Student: The target is a bacterial DUF2442 domain-containing protein: MLKVKNVIANDDYTLFVELSDGRSGIFDVKPYLEKGVFTQLQDLSYFKQVKPFFCGIVWPNEQDLSADTLVHGLKQVKAA
The starting antibody Fv, numbered sequentially along each chain, is: VH: QVQLQQSGPELVKPGASVKISCKASGYDLTEHFTNWVKQRPGQGLEWIGRILPLYNYINYSEKFKGKATLTADKSSSTAYMHLSSLTSVDSAVYFCARMQQDDGKGTYLGYWGQGTSVTVSS VL: DILLTQSPAILSVSPGERVSLSCRASQSVEKYLHWYQQRTNGSPRPLIKYATTSVSGIPSRFSGSGSGTDFTLNINSVESEDIADYFCQQDYDVTYTFGAGTKLELK

Co-folded model of the target and the binder:
Amino acid sequence: MLKVKNVIANDDYTLFVELSDGRSGIFDVKPYLEKGVFTQLQDLSYFKQVKPFFCGIVWPNEQDLSADTLVHGLKQVKAA
Amino acid sequence: QVQLQQSGPELVKPGASVKISCKASGYDLTEHFTNWVKQRPGQGLEWIGRILPLYNYINYSEKFKGKATLTADKSSSTAYMHLSSLTSVDSAVYFCARMQQDDGKGTYLGYWGQGTSVTVSS
Amino acid sequence: DILLTQSPAILSVSPGERVSLSCRASQSVEKYLHWYQQRTNGSPRPLIKYATTSVSGIPSRFSGSGSGTDFTLNINSVESEDIADYFCQQDYDVTYTFGAGTKLELK
Repeated sequence: MLKVKNVIANDDYTLFVELSDGRSGIFDVKPYLEKGVFTQLQDLSYFKQVKPFFCGIVWPNEQDLSADTLVHGLKQVKAA
Repeated sequence: QVQLQQSGPELVKPGASVKISCKASGYDLTEHFTNWVKQRPGQGLEWIGRILPLYNYINYSEKFKGKATLTADKSSSTAYMHLSSLTSVDSAVYFCARMQQDDGKGTYLGYWGQGTSVTVSS
Repeated sequence: DILLTQSPAILSVSPGERVSLSCRASQSVEKYLHWYQQRTNGSPRPLIKYATTSVSGIPSRFSGSGSGTDFTLNINSVESEDIADYFCQQDYDVTYTFGAGTKLELK
């Protein structure tokens, strides 16, 4: 089962995401910031409280994104 | 080809600090996690932490927080580990290792430096 | 942290024998378990990745099996250059751990 091994929030509302199957990269959360429950993520200190949870990621008030959602928007780690 | 060349042996007194280098060749150091691993004489391996220099993402084993500090310098293609407040339990061989990424399959520690011996003696 | 328990700690063999080295994880690591060889005074060398996949350049006498919590490294006909320590390592979790190792020595 694909899981999120590591997630690190950046100051620009992007996440570094590392998946259990070796894929990793940057996921842009900005498109979500105007959508319902995700509007709370606009607070940067709250945004940085993201953690891995089961097959996805979660913020303290239960905003979540699945590993499948993350992988579809992931920009590869070796893009440099 | 990928190579990791570590700095030479260190003999230091208790309470001192040491900075071990790991020079990377054959690849861009900033795009890969460099891991650090401790091996005490006759014992197994302990993971210390890793650094991804491109974004300065650093993970430490809880045991080594406050003991080890990981940095990297892109211009010299060198990763560093600083060990502080050394005591006899810090006497060990320290390895750097580059993570190999096989997209869709996983990762593993694909390339290793030759090791750096640190000896703390009074 | 995920504990990896290797057995036996020491295994004495003659050349040509078939051997199996065990690694057991304290919780499932799925397939994210890797095997390394370390010769005396040497650096670890990857042998088997993802439980069963041979690393490029590794002799075919080495094979891995298992998933979840129970893993085995097999050497189907030991050669004298195989005398070394063997370690399992998991990276299922962001905090990597190693087993304590199995020392393979001549009888």

Tutor: All structures and binding changes here are computed predictions, not laboratory measurements.

Student: Suppose the first trial changes heavy threonine 107 to serine, light glutamate 30 to isoleucine and light aspartate 91 to tryptophan. What happens to binding?

Tutor: It is predicted to weaken greatly, with no reliable pose. Light Asp91 starts with a salt bridge to target Lys5, which tryptophan cannot make. The other two barely reach the target, so that loss is the likeliest cause, though it isn't isolated.

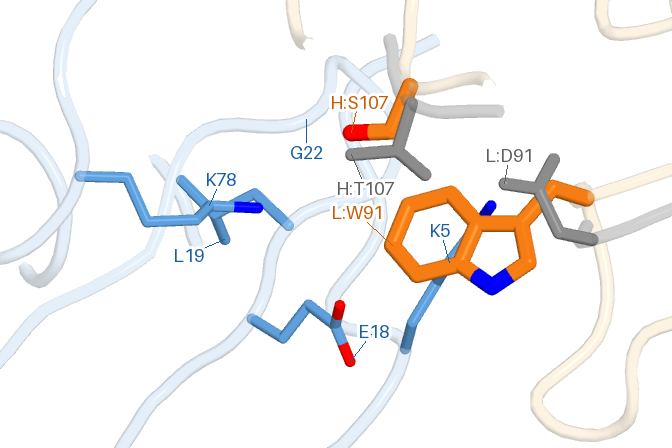
Light aspartate 91 to tryptophan and heavy threonine 107 to serine near target Lys5 and Gly22, with old side chains gray, new ones orange and target residues blue. Dashes in these pictures mark polar contacts in a single prediction; the description keeps to bonds found in a majority of the models.

Student: Do heavy aspartate 102 to leucine, heavy threonine 107 to tyrosine and light tyrosine 96 to tryptophan undermine the template, our best design so far?

Tutor: Yes, severely, the predictions say. The originals only graze the target, and the variant finds no dependable placement. Larger rings may crowd the interface, but the contacts don't settle it.

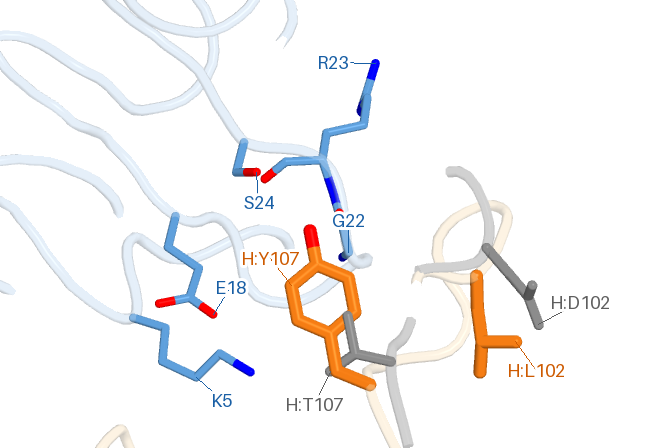
Heavy threonine 107 to tyrosine and aspartate 102 to leucine, overlaid on the earlier pose near target Lys5 and Gly22.

Student: Verdict on heavy leucine 54 to alanine with light valine 55 to isoleucine?

Tutor: Predicted beneficial, and both enter the template. Heavy Leu54 brushes target Val77, while alanine and both versions of light 55 make no lasting contact. Heavy His32 now packs against target Ala80, and heavy Asn59 hydrogen-bonds to target Asn6. Trimming the leucine may let the loops settle, but neither replacement can claim the credit alone.

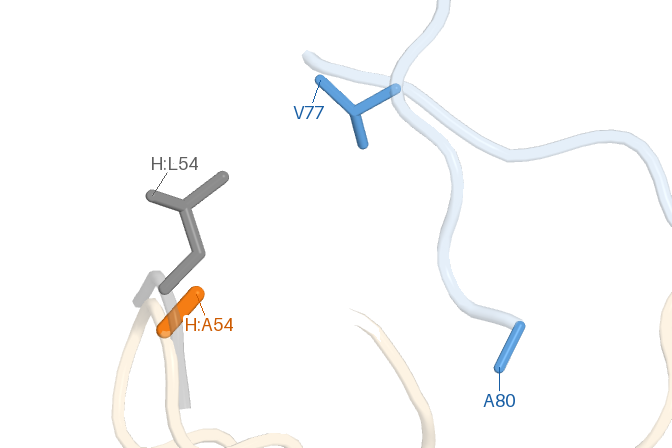
Heavy leucine 54 to alanine near target Val77 and Ala80.

Student: Is heavy tyrosine 57 to threonine with heavy aspartate 103 to histidine worth synthesizing, if I go by predicted affinity?

Tutor: No, it is predicted to bind worse. Heavy Tyr57 lies against target Ile8, Asn10 and Phe16 and hydrogen-bonds to Asn10, whereas the shorter threonine reaches only Ile8. Histidine keeps aspartate's contact with target Arg23 and adds Ala79, apparently too little to compensate.

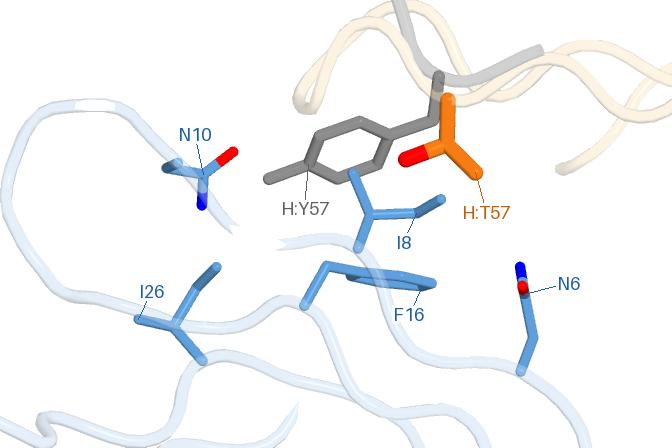
Heavy tyrosine 57 to threonine beside target Ile8, Asn10 and Phe16.

Student: What is the effect of heavy tyrosine 57 to arginine with heavy glutamine 100 to tyrosine?

Tutor: Negative, and strongly so in the prediction, which yields no trustworthy pose. A flexible, charged arginine plausibly suits target Ile8 and Phe16 less than a ring does. Heavy Gln100 has no regular target contact, but tyrosine there could disturb its loop.

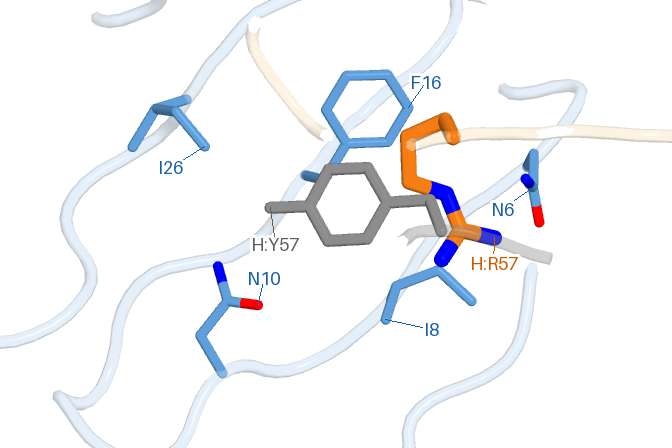
Heavy tyrosine 57 to arginine near target Ile8 and Phe16.

Student: Suppose we introduce heavy aspartate 103 to tyrosine, heavy glycine 104 to asparagine and light tyrosine 92 to valine?

Tutor: Binding would be expected to weaken. Heavy Tyr103 adds target Gln76 to the Arg23 contact, but heavy Asn104 trades glycine's backbone hydrogen bond with target Asp21 for a bond to Arg23. Light Val92 loses tyrosine's packing and hydrogen bond with target Lys3. The losses seem to outweigh the gains.

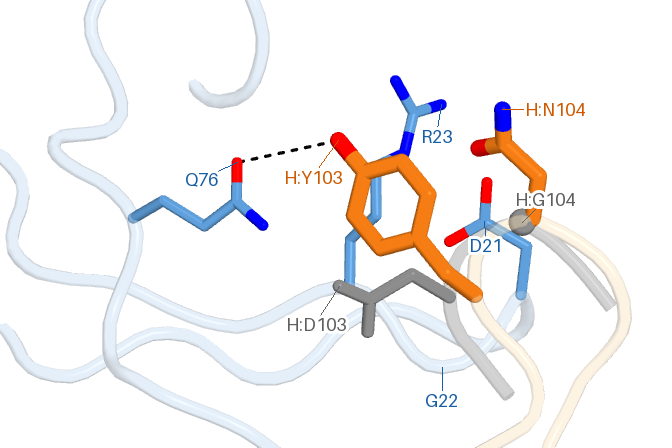
Heavy aspartate 103 to tyrosine and glycine 104 to asparagine near target Asp21, Arg23 and Gln76.

Student: Does heavy glutamine 101 to leucine undermine the template?

Tutor: Yes, it is predicted to. Glutamine hydrogen-bonds to the backbone of target Gly22. Leucine packs against Gly22 and Arg23 but cannot supply that bond, suggesting this spot needs a polar partner.

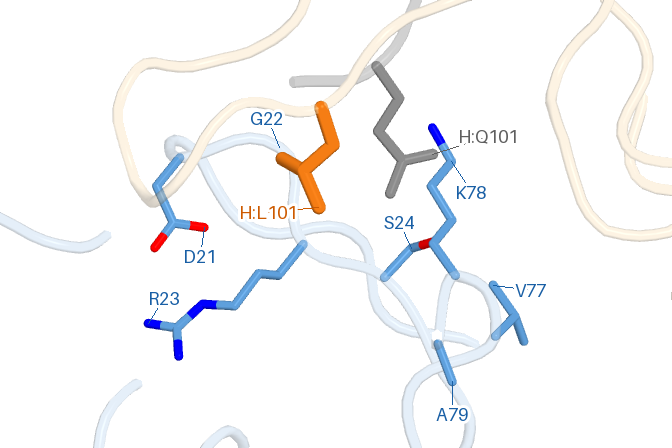
Heavy glutamine 101 to leucine beside target Gly22 and Arg23.

Student: Verdict on heavy glycine 104 to serine?

Tutor: Detrimental, as modelled. Like asparagine, serine loses the backbone bond to target Asp21, and it only skims Asp21 and Arg23. Glycine may permit a loop shape that side chains disfavor.

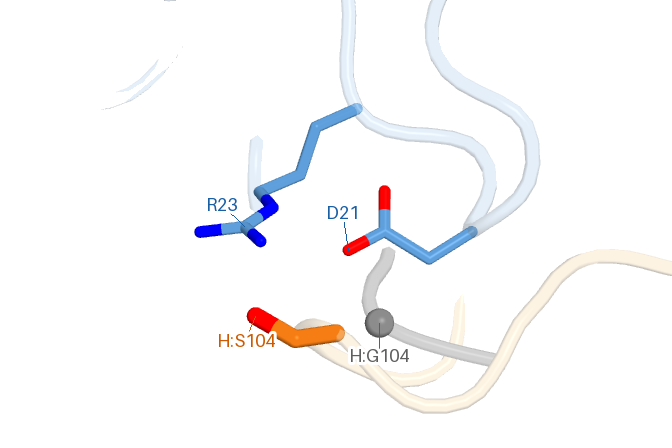
Heavy glycine 104 to serine near target Asp21 and Arg23.

Student: Are heavy isoleucine 58 to threonine, heavy glycine 106 to alanine and light lysine 31 to aspartate worth synthesizing together?

Tutor: Yes, the variant is predicted to bind better, and all three join the template. The pose shifts, and the backbone bond from heavy 106 moves from target Asp21 to Gly22. Heavy Tyr55 gains packing against target Phe16 and a bond to Val77's backbone. Heavy Tyr57 switches its hydrogen bond from target Asn10 to Asn6, while heavy His32 and Phe33 lose contacts. Heavy 58 and light 31 stay off the target, but any of the three could drive the shift.

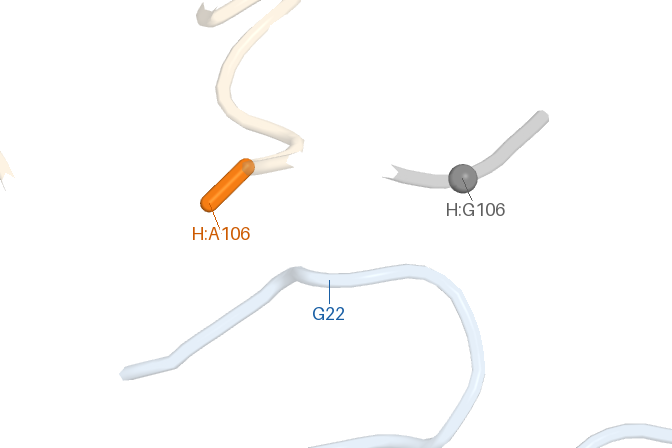
Heavy glycine 106 to alanine beside target Gly22, with the old binder overlaid on the new pose.

Student: What is the effect of heavy threonine 30 to leucine, heavy leucine 52 to tyrosine and light glutamate 30 to aspartate?

Tutor: Negative, by prediction. Heavy 30 loses target Ala79, and heavy 52 leaves target Phe16, merely brushing Val77. Light Glu30 forms a salt bridge with target Lys3 in the template, but the shorter aspartate bonds to Met1's backbone instead. Any of these losses could matter.

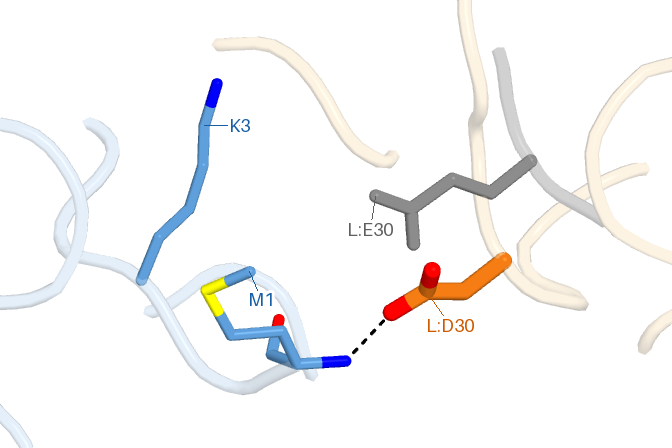
Light glutamate 30 to aspartate near target Met1 and Lys3.

Student: Suppose light aspartate 93 to glycine were introduced?

Tutor: Binding is predicted to improve, and the template takes up the replacement. Both residues only graze target Lys5, so contacts don't explain the gain. Glycine might relax the loop.

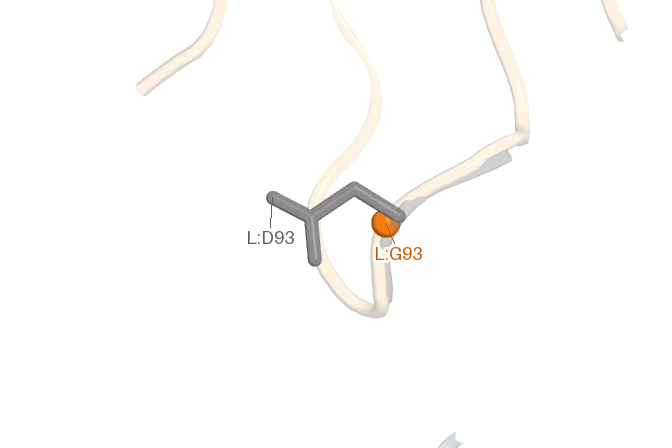
Light aspartate 93 to glycine, with no target residue close enough to draw.

Student: Do heavy arginine 50 to glutamate and heavy alanine 106 to serine undermine the template?

Tutor: Yes, the predicted loss is large. Heavy Arg50 forms a salt bridge with target Glu18, despite lying near the positive Lys5, and glutamate would presumably repel Glu18. The antibody adopts a different pose, with heavy Glu50 pairing with target Lys35 and heavy Ser106 bonding to Glu34 instead of Gly22.

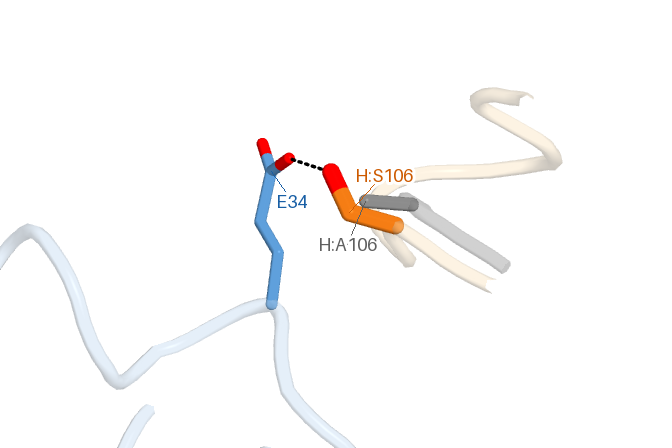
Heavy alanine 106 to serine near target Glu34, with the old binder overlaid on the new pose.

Student: Verdict on heavy glycine 110 to alanine?

Tutor: Predicted neutral, so the template keeps glycine. Neither residue makes sustained contact with the target, and the extra methyl seems tolerated.

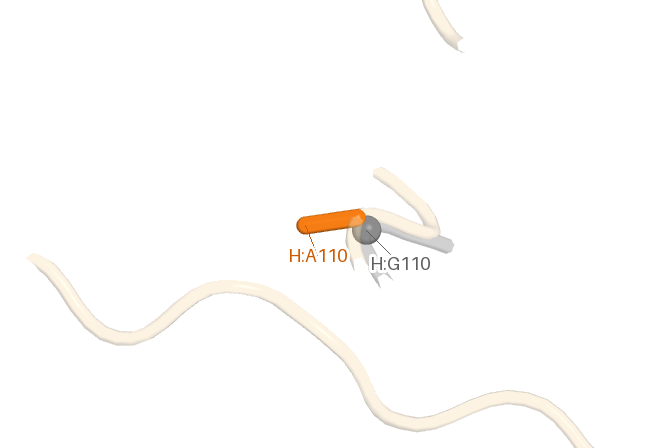
Heavy glycine 110 to alanine, with no target residue close enough to draw.

Student: Is heavy tyrosine 57 to phenylalanine with light glycine 93 to proline worth synthesizing?

Tutor: No, it is expected to bind far worse, and no credible pose emerges. Phenylalanine keeps the ring but lacks the hydroxyl, and heavy Tyr57 now hydrogen-bonds to target Asn6 and Glu18. Proline could also distort the light loop beside target Lys5, so the cause is uncertain.

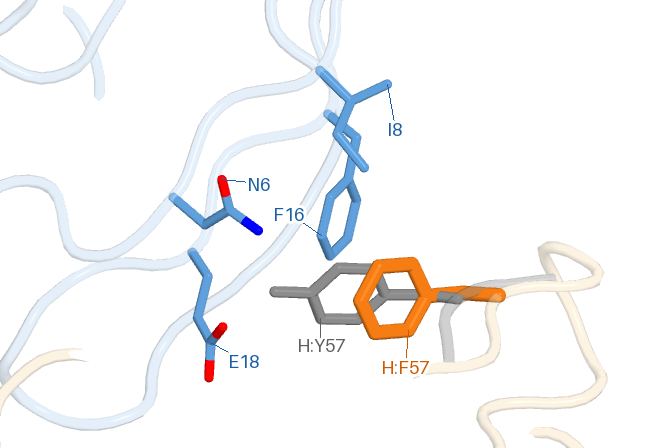
Heavy tyrosine 57 to phenylalanine, overlaid on the earlier pose near target Asn6, Phe16 and Glu18.

Student: And the effect of heavy arginine 50 to glycine?

Tutor: Negative, with a large predicted loss and no convincing pose. Glycine and glutamate both give up the salt bridge to target Glu18, and this lone replacement suggests that the pairing anchors the interface.

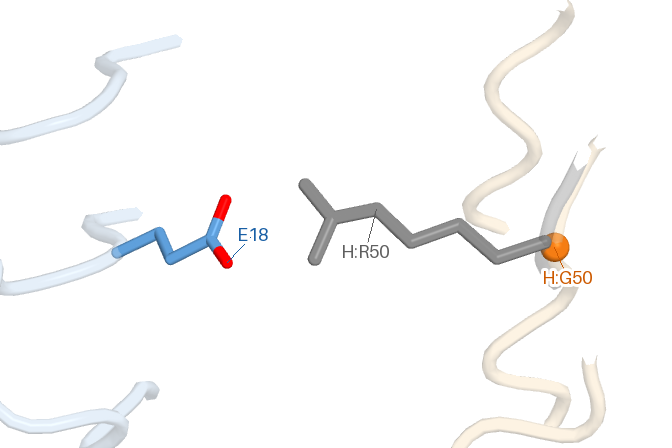
Heavy arginine 50 to glycine, overlaid on the earlier pose beside target Glu18.

Student: Which design is best overall?

Tutor: The template carrying heavy Ala54, Thr58 and Ala106 with light Asp31, Ile55 and Gly93. It is predicted to bind far better than the start, with a confidently modelled interface.
Its sequence is: VH: QVQLQQSGPELVKPGASVKISCKASGYDLTEHFTNWVKQRPGQGLEWIGRILPAYNYTNYSEKFKGKATLTADKSSSTAYMHLSSLTSVDSAVYFCARMQQDDGKATYLGYWGQGTSVTVSS VL: DILLTQSPAILSVSPGERVSLSCRASQSVEDYLHWYQQRTNGSPRPLIKYATTSISGIPSRFSGSGSGTDFTLNINSVESEDIADYFCQQDYGVTYTFGAGTKLELK

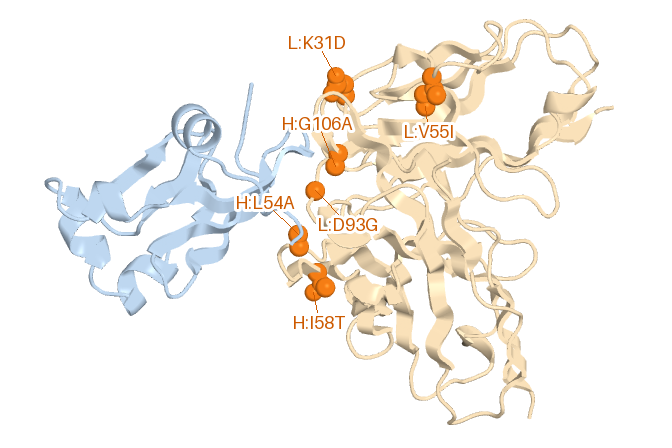
The final complex, with the target pale blue, the binder pale orange and side chains that differ from the start as orange spheres.

Student: What does this target want from a binder?

Tutor: The predictions favor arginine at heavy 50 against target Glu18, with heavy Leu52, Tyr55 and Tyr57 covering the hydrophobic patch around target Phe16 and both tyrosines adding hydrogen bonds. Heavy Lys105 pairs with target Asp21, and the backbone of heavy Ala106 bonds to Gly22. On the light chain, Glu30 pairs with target Lys3, Tyr32 meets Ser20, and Asp91 and Val94 hold Lys5, with a flexible glycine favored at 93.

They argue against removing heavy Arg50 and, at least in the earlier pose, against leucine at heavy 101 or a side chain at heavy 104. Replacing heavy Tyr57 or adding bulky rings at the interface also looks unfavorable, though those replacements always come with others.